User: The target is D-alanyl-D-alanine dipeptidase from Micromonosporaceae.

Target sequence: MSLDESTDALVDVAASAPLTVAPGRHALLRFGVVQRLVVAQSLLPRSVRFVVVAGHDLRDATHLTGGAVDLTLFSVDGGLPAQLPCCHGDPVAPAAPRRLQSLIGALGAAGLVNDPRRWWHWSYGDSPWADTTGAAHARYGPVPRL

Starting minibinder: MIDEKEFEEMLKIFSNLLNFDSIEEIKEMIKILEKKIERYESLPDTPENRRYLKYAKFFYRAFKKLLELLE

Backbone model:
């Protein structure tokens, strides 16, 4: 499936959305995913703010469509965490179980699904999302190198 | 304009999950969007800047309307 045939464009999260992208990261996500992330953040209290760490990335087979996003939480004091999720290491989950539960609840309510083996990885409209929700097929296909 | 009505409908569907803290977060998002819009309107009118501005305005108008309904 060609990206040029998709009705859903990739959106630069830092440029256009009221969301935070981690320093040194660039997050491109399908517009439908960005909309759902904004909904999820609006459902959360100010003490539970999340940070977008990764979106579309041709170097990661699970991030080829723009439907998958890696997320973590701001610290309680509003600062960015010292260590961010890494797709090739054992990232440390936030030491904030109630805040993490709130995040999981909000993202789920907004229609995203979590990867059970990667707490930071969330999907909408891609193959893991379709498999988990029972959708007949994924909404988004791979986005090739431009 | 991007399908703002579809996004507003999504917000309406989820609005019964909103609480006191949600209103404060929506206000913060509006402040962020106001700064982005102001910046892009001051920049050269390039296709890239128009695209960034288009999406920022989409979120801004949707959240302004939602806030009006909640207040």
């Amino acid at each position: 499936m060609s990206l040029d045939e998709s009705t859903d464009a990739l959106v630069d999260v830092a440029a256009s959305a009221p969301l935070t992208v981690a320093p040194g990261r660039h997050a491109l996500l399908r517009f439908g995913v960005v909309q759902r992330l904004v909904v999820a953040q609006s459902l959360l209290p100010r003490s539970v703010r999340f940070v977008v760490v990764a979106g579309h990335d041709l170097r990661d087979a699970t991030h080829l469509t723009g439907g998958a996003v890696d997320l973590t939480l701001f610290s309680v004091d509003g600062g960015l965490p010292a260590q961010l999720p890494c797709c090739h290491g054992d990232p440390v989950a936030p030491a904030a179980p109630r805040r993490l539960q709130s995040l999981i609840g909000a993202l789920g309510a907004a229609g995203l699904v979590n990867d059970p083996r990667r707490w930071w990885h969330w999907s909408y409209g891609d193959s893991p999302w379709a498999d988990t929700t029972g959708a007949a097929h994924a909404r988004y296909g791979p986005v090739p190198r431009l | 304009m991007i399908d703002e009505k579809e996004f507003e409908e999504m917000l309406k569907i989820f609005s019964n999950l909103l609480n006191f803290d949600s209103i404060e977060e929506i206000k913060e998002m509006i402040k962020i969007l106001e700064k982005k819009i102001e910046r892009y309107e001051s920049l050269p009118d390039t296709p890239e800047n128009r695209r960034y501005l288009k999406y920022a305005k989409f979120f801004y108008r949707a959240f302004k309307k939602l806030l009006e309904l909640l207040e």

All structures and effects discussed here come from computational prediction, and none from a binding experiment.

What does Glu24Gly/Glu28Asp/Tyr55Arg do to the binder?

Advisor: Predicted affinity decreases, so the starting design remains the current lead. Arg55 lies against the target's Val11, Ser16 and Phe31 as tyrosine did, though a charged group may suit that largely nonpolar patch less well. Asp28 keeps the salt bridge to target Arg46, and the Gly24 backbone adds a hydrogen bond to it. However, the binder's Glu25 loses its own bridge to that arginine, and its Arg51 and Tyr52 lose hydrogen bonds to target Leu10 and Ser16.

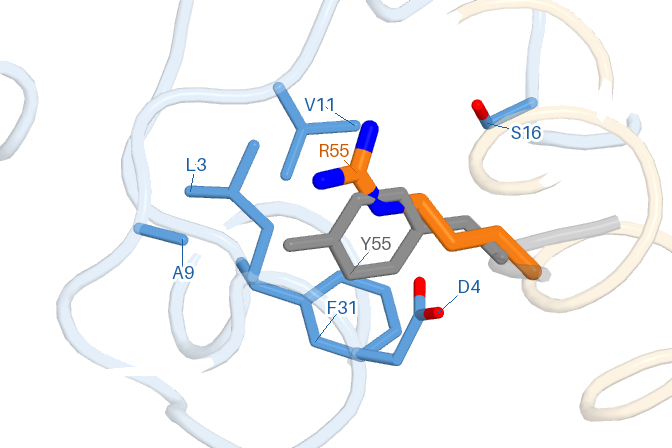
Tyr55Arg, with the old side chain in gray, the new in orange, and target residues including Val11, Ser16 and Phe31 in blue. In every panel, a dashed line is a polar contact in that particular model; some don't hold up in repeat predictions, and the text doesn't count them.

User: What about Lys36Val/Phe63Val?

Advisor: Predicted affinity decreases sharply, and the mutant has no reliable bound arrangement. In the current lead, Lys36 hydrogen-bonds to the backbone of target Ala14, while Phe63 rests on target Val38 and Ser42. A valine side chain can neither donate that bond nor fill a ring's space, so either mutation could be responsible.

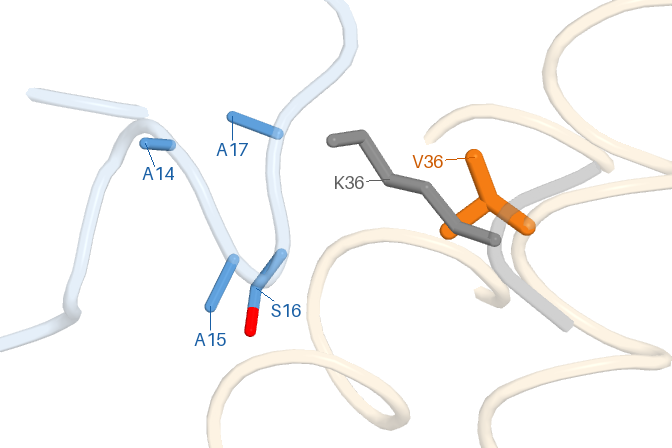
Lys36Val overlaid on the current lead's pose, beside target Ala14, Ala15 and Ser16.

User: How does Phe7Gly/Phe14Leu/Leu17Arg fare?

Advisor: It decreases predicted affinity. Phe7 packed against the target's Gln35 and Val39, whereas glycine only grazes Gln35. Leu14 still meets target Val39 and Leu43 but loses Ala109, which Arg17 now reaches while retaining Leu43. Thinner nonpolar packing along the binder's first helix is a plausible cause.

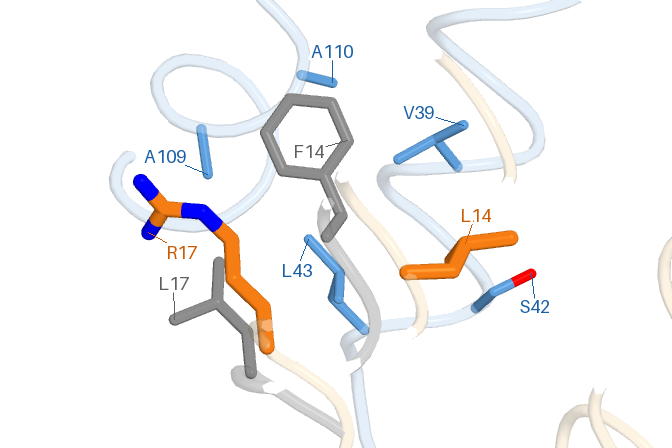
Phe14Leu and Leu17Arg near target Val39, Leu43 and Ala109.

User: And Ile2Met/Lys36Val/Tyr52His?

Advisor: There is a large decrease in predicted affinity, with no trustworthy complex to inspect. Ile2 lay on target Phe31, and Tyr52 packed on target Ala15 while its backbone bonded to Ser16. This mutant again removes the binder's Lys36 amine, a reasonable suspect, although it does not change alone.

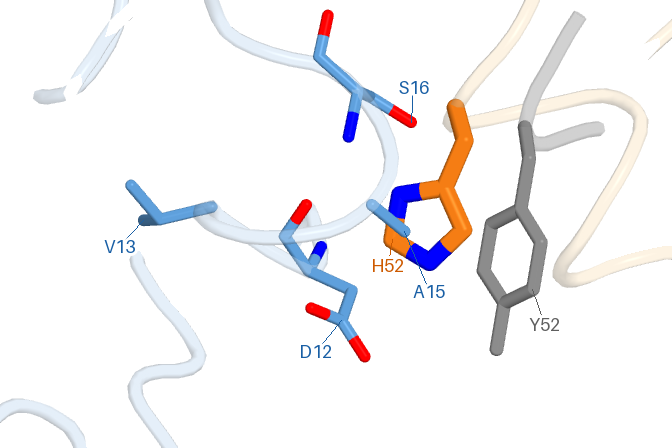
Tyr52His superimposed on the current lead's pose, near target Asp12, Ala15 and Ser16.

User: What happens with Ile26Tyr/Tyr52Val?

Advisor: Predicted affinity decreases. Tyr26 settles against target Ser42, which isoleucine hardly reached. Val52 keeps contact with target Ala15 but loses the backbone hydrogen bond to Ser16. Despite some gains elsewhere, the binder's Phe7 also leaves target Gln35 and Val39, and its Met10 leaves target Arg36. These losses apparently outweigh the new contacts.

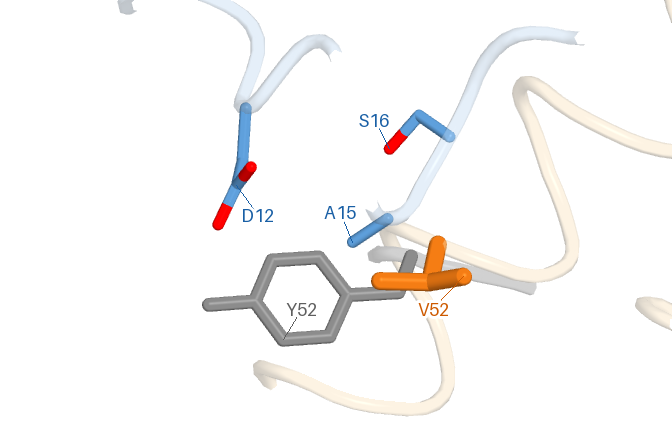
Tyr52Val beside target Asp12, Ala15 and Ser16.

User: What is the effect of Lys36Gln/Phe58Lys?

Advisor: A steep decrease in predicted affinity, and the binder cannot be placed with confidence. Glutamine can donate a hydrogen bond, but it is shorter than lysine and may miss the backbone of target Ala14. Lys58 puts a charge where a ring lay against target Phe31 and Gln35, which could also be costly.

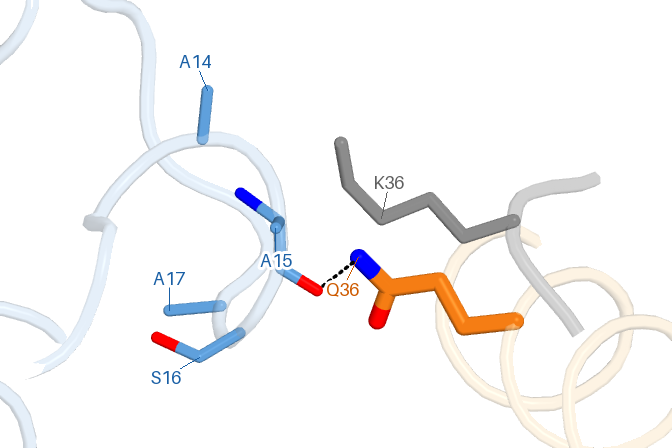
Lys36Gln with the target stretch from Ala14 to Ala17.

User: How about Leu11Ala/Met29Ile?

Advisor: Predicted affinity decreases greatly. Met29 touched the target's Pro18, Gln41 and Ser42, and branched isoleucine trades Gln41 for Val38. Ala11 gives up a marginal contact with target Val39, and the binder's Phe7 and Met10 lose that valine too. These modest substitutions may disturb how the binder's helices sit together.

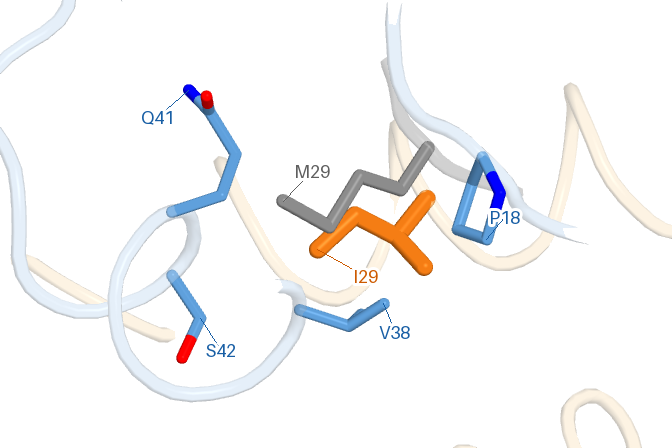
Met29Ile among target Pro18, Val38, Gln41 and Ser42.

User: What does Ile2Met/Lys36Arg/Phe59Tyr give?

Advisor: It gives a large decrease in predicted affinity and no dependable pose. Phe59 occupied a mostly nonpolar hollow formed by the target's Ala17, Pro18, Phe31, Val34, Gln35 and Val38, where an added hydroxyl might lack room or a partner. Arg36 preserves charge but alters hydrogen-bond geometry. Neither effect can be separated from that of Met2.

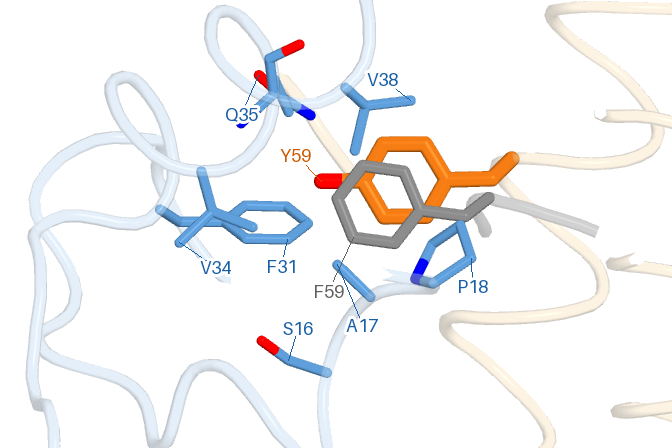
Phe59Tyr surrounded by target Pro18, Phe31, Val34 and Val38.

User: And Leu17Thr/Glu28Asp/Phe59Thr?

Advisor: This mutant decreases predicted affinity sharply. Thr59 only brushes the hollow that phenylalanine filled, and Thr17 scarcely reaches target Leu43, against which leucine packed. Asp28 retains the salt bridge to target Arg46, so lost hydrophobic packing is the likelier explanation.

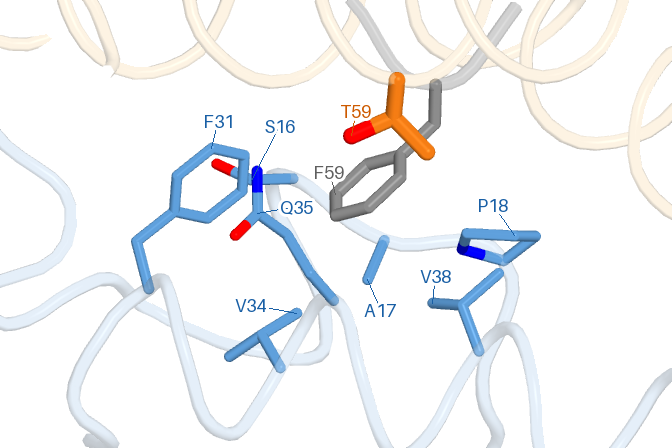
Phe59Thr facing target Ser16, Pro18, Phe31 and Val38.

User: What comes of Asp21Ser/Glu25Asp/Tyr52Asn?

Advisor: Predicted affinity decreases by a wide margin. Ser21 swaps packing on target Pro45 for a hydrogen bond to the Ser42 backbone, Asp25 still pairs with target Arg46, and Asn52 bonds to target Ser16. Yet the binder shifts, its Phe7 and Met10 lose packing, and its Glu48 approaches the similarly charged target Asp12. The polar contacts seem unable to compensate.

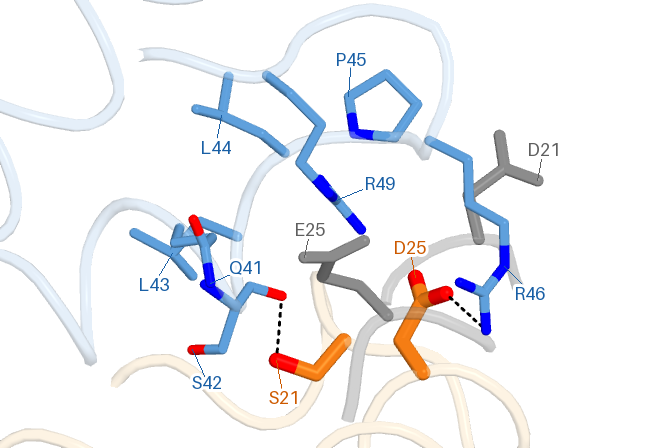
Glu25Asp and Asp21Ser near target Gln41, Ser42, Pro45 and Arg46.

User: How does Glu25Asp/Phe63Asp do?

Advisor: Predicted affinity decreases severely, and no convincing complex emerges. Asp63 would place a carboxylate against target Val38 where a ring sat, probably shedding water with little in return. Asp25 also shortens a side chain that lay along target Gln41 and paired with Arg46.

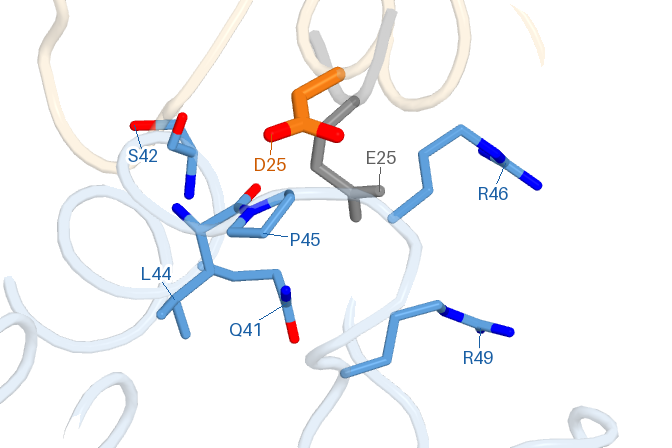
Glu25Asp mapped onto the current lead's pose, beside target Gln41 and Arg46.

User: What about Tyr40Lys/Ala56Arg/Phe59Arg?

Advisor: The decrease in predicted affinity is large, and the mutant's placement is unresolved. It removes the tyrosine that hydrogen-bonded to the backbone of target Ala15. It also introduces bulky, charged arginines where alanine skimmed target Ser16 and where phenylalanine filled the nonpolar hollow. Crowding and buried charge could both contribute.

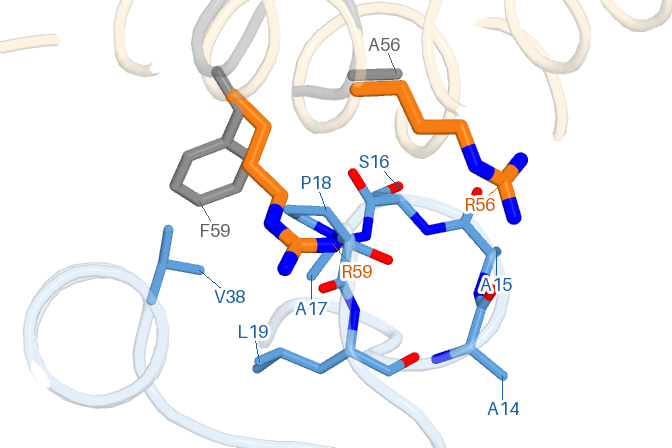
Phe59Arg and Ala56Arg overlaid on the current lead's pose, near target Ser16, Pro18 and Val38.

User: And Met10Pro/Tyr52Asp/Phe63Tyr?

Advisor: Predicted affinity decreases strongly, leaving no reliable pose. Met10 packed on target Arg36 and Val39, and proline may distort its helix. Asp52 could be repelled by target Asp12, while Tyr63 adds a hydroxyl near target Val38. Any of these might account for the result.

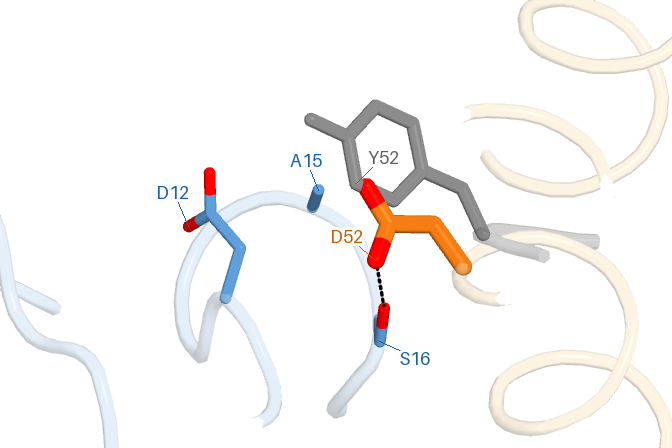
Tyr52Asp next to target Asp12, Ala15 and Ser16.

User: What happens with Ile13Phe/Phe14Ala/Leu17Val?

Advisor: Predicted affinity increases, and this mutant becomes the current lead. Ile13 had no stable target contact, but Phe13 packs against target Leu43, which Val17 now only skims. Ala14 gives up target Val39 and Ala109 and sits against Ser42 and Leu43. The backbones of the binder's Met1 and Ile2 also gain hydrogen bonds to target Asp8 and Gln35, respectively. Moving the ring along by one position may seat the first helix better, though no mutation is tested alone.

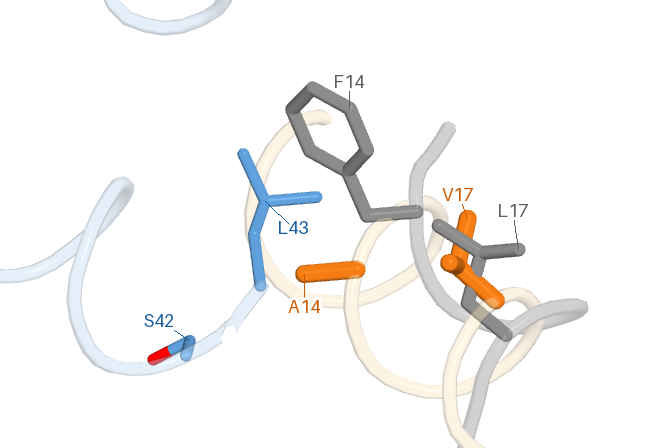
Phe14Ala and Leu17Val near target Ser42 and Leu43, with the previous binder superimposed on the new pose.

User: From there, what does Met1Leu/Ala14Glu/Glu28Ile do?

Advisor: It decreases predicted affinity greatly. Leu1 still touches target Phe31 but loses the backbone bond to Asp8. Glu14 loses target Ser42 and brings a charge against nonpolar Leu43, while Ile28 forfeits the salt bridge to target Arg46. Both charge changes look unfavorable, but their shares are unknown.

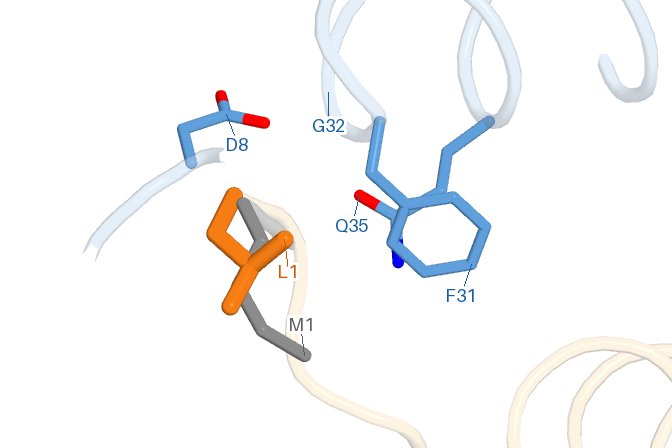
Met1Leu beside target Asp8, Phe31 and Gln35.

User: How does Met10Phe/Val17Lys fare?

Advisor: An increase in predicted affinity makes it the current lead. Met10 touched only target Val39, whereas Phe10 spans Gln35, Val38 and Val39. Lys17 replaces a glancing contact with target Leu43 by lying along Val39 and hydrogen-bonding to the Ala109 backbone. The binder shifts, losing the hydrogen bonds at its N-terminus but bringing Phe13 onto target Arg36, Val39 and Ala110. Broader coverage of this target helix probably explains the pair's gain.

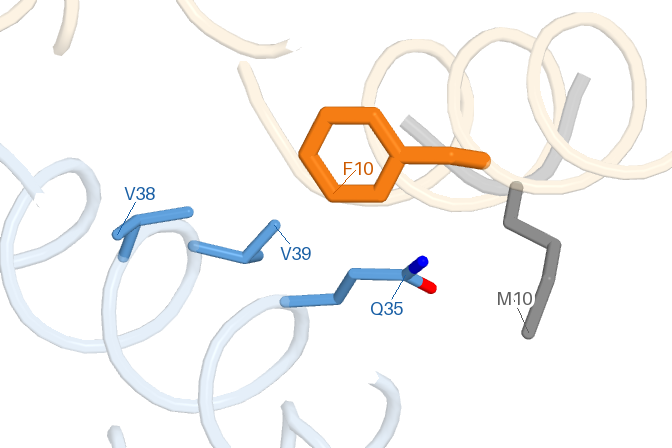
Met10Phe against target Gln35, Val38 and Val39, with the previous binder overlaid on the new pose.

User: And Phe10Asn/Lys36Met?

Advisor: Predicted affinity decreases steeply. Small, polar Asn10 only grazes target Arg36 and Val39. The binder's Phe13 loses its new packing, although its Phe7 and Leu11 pick up target Val39. Met36 lies against target Ser16 and Ala17 but cannot reproduce lysine's hydrogen bond to Ala14. Both mutations may matter.

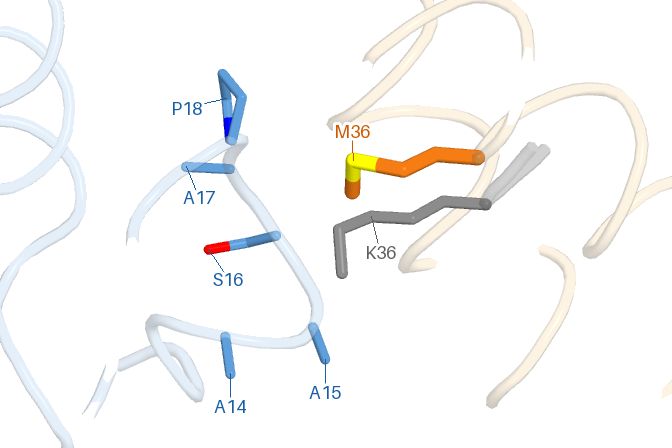
Lys36Met alongside target Ala14, Ser16 and Ala17.

User: Which design is best overall, and what does this target want?

Advisor: The best is the current lead: MIDEKEFEEFLKFASNKLNFDSIEEIKEMIKILEKKIERYESLPDTPENRRYLKYAKFFYRAFKKLLELLE

It carries Met10Phe/Ile13Phe/Phe14Ala/Leu17Lys relative to the start, with a large increase in predicted affinity and a confidently modelled interface.

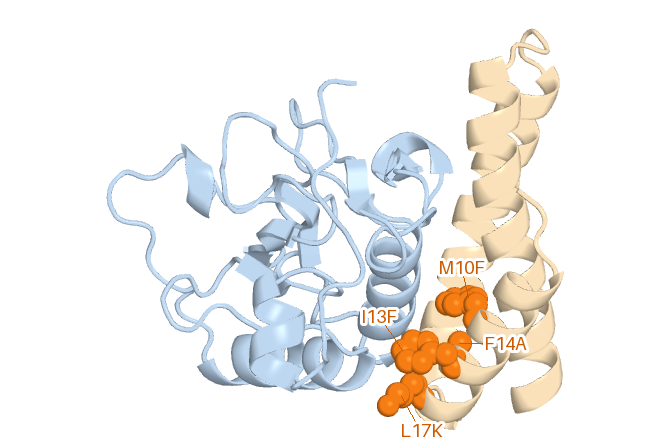
The final complex, with the target in pale blue, the binder in pale orange, and side chains that differ from the start as orange spheres.

The predictions favor aromatic coverage of the target helix around Val38 and Val39. On the binder's first helix, that means phenylalanines at 10 and 13, accompanied by a small residue at 14 and a lysine at 17 that reaches the backbone of target Ala109. On its third helix, they favor keeping Phe59 in the nonpolar hollow, Phe63 on target Val38, and Tyr55 and Phe58 on target Phe31. Binder Met29, Ile32 and Leu33 cover target Pro18.

Around that core, the favored polar contacts run from the binder's Lys36, Tyr40 and Tyr52 to target Ala14, Ala15 and Ser16, and from its acidic Glu25 and Glu28 to target Arg46. Every mutant replacing binder Lys36, Tyr52, Phe59 or Phe63 has lower predicted affinity, though always alongside other mutations. The predictions therefore argue against shrinking those rings, putting charge or hydroxyls into the nonpolar core, or giving up the lysine's bond to the target backbone.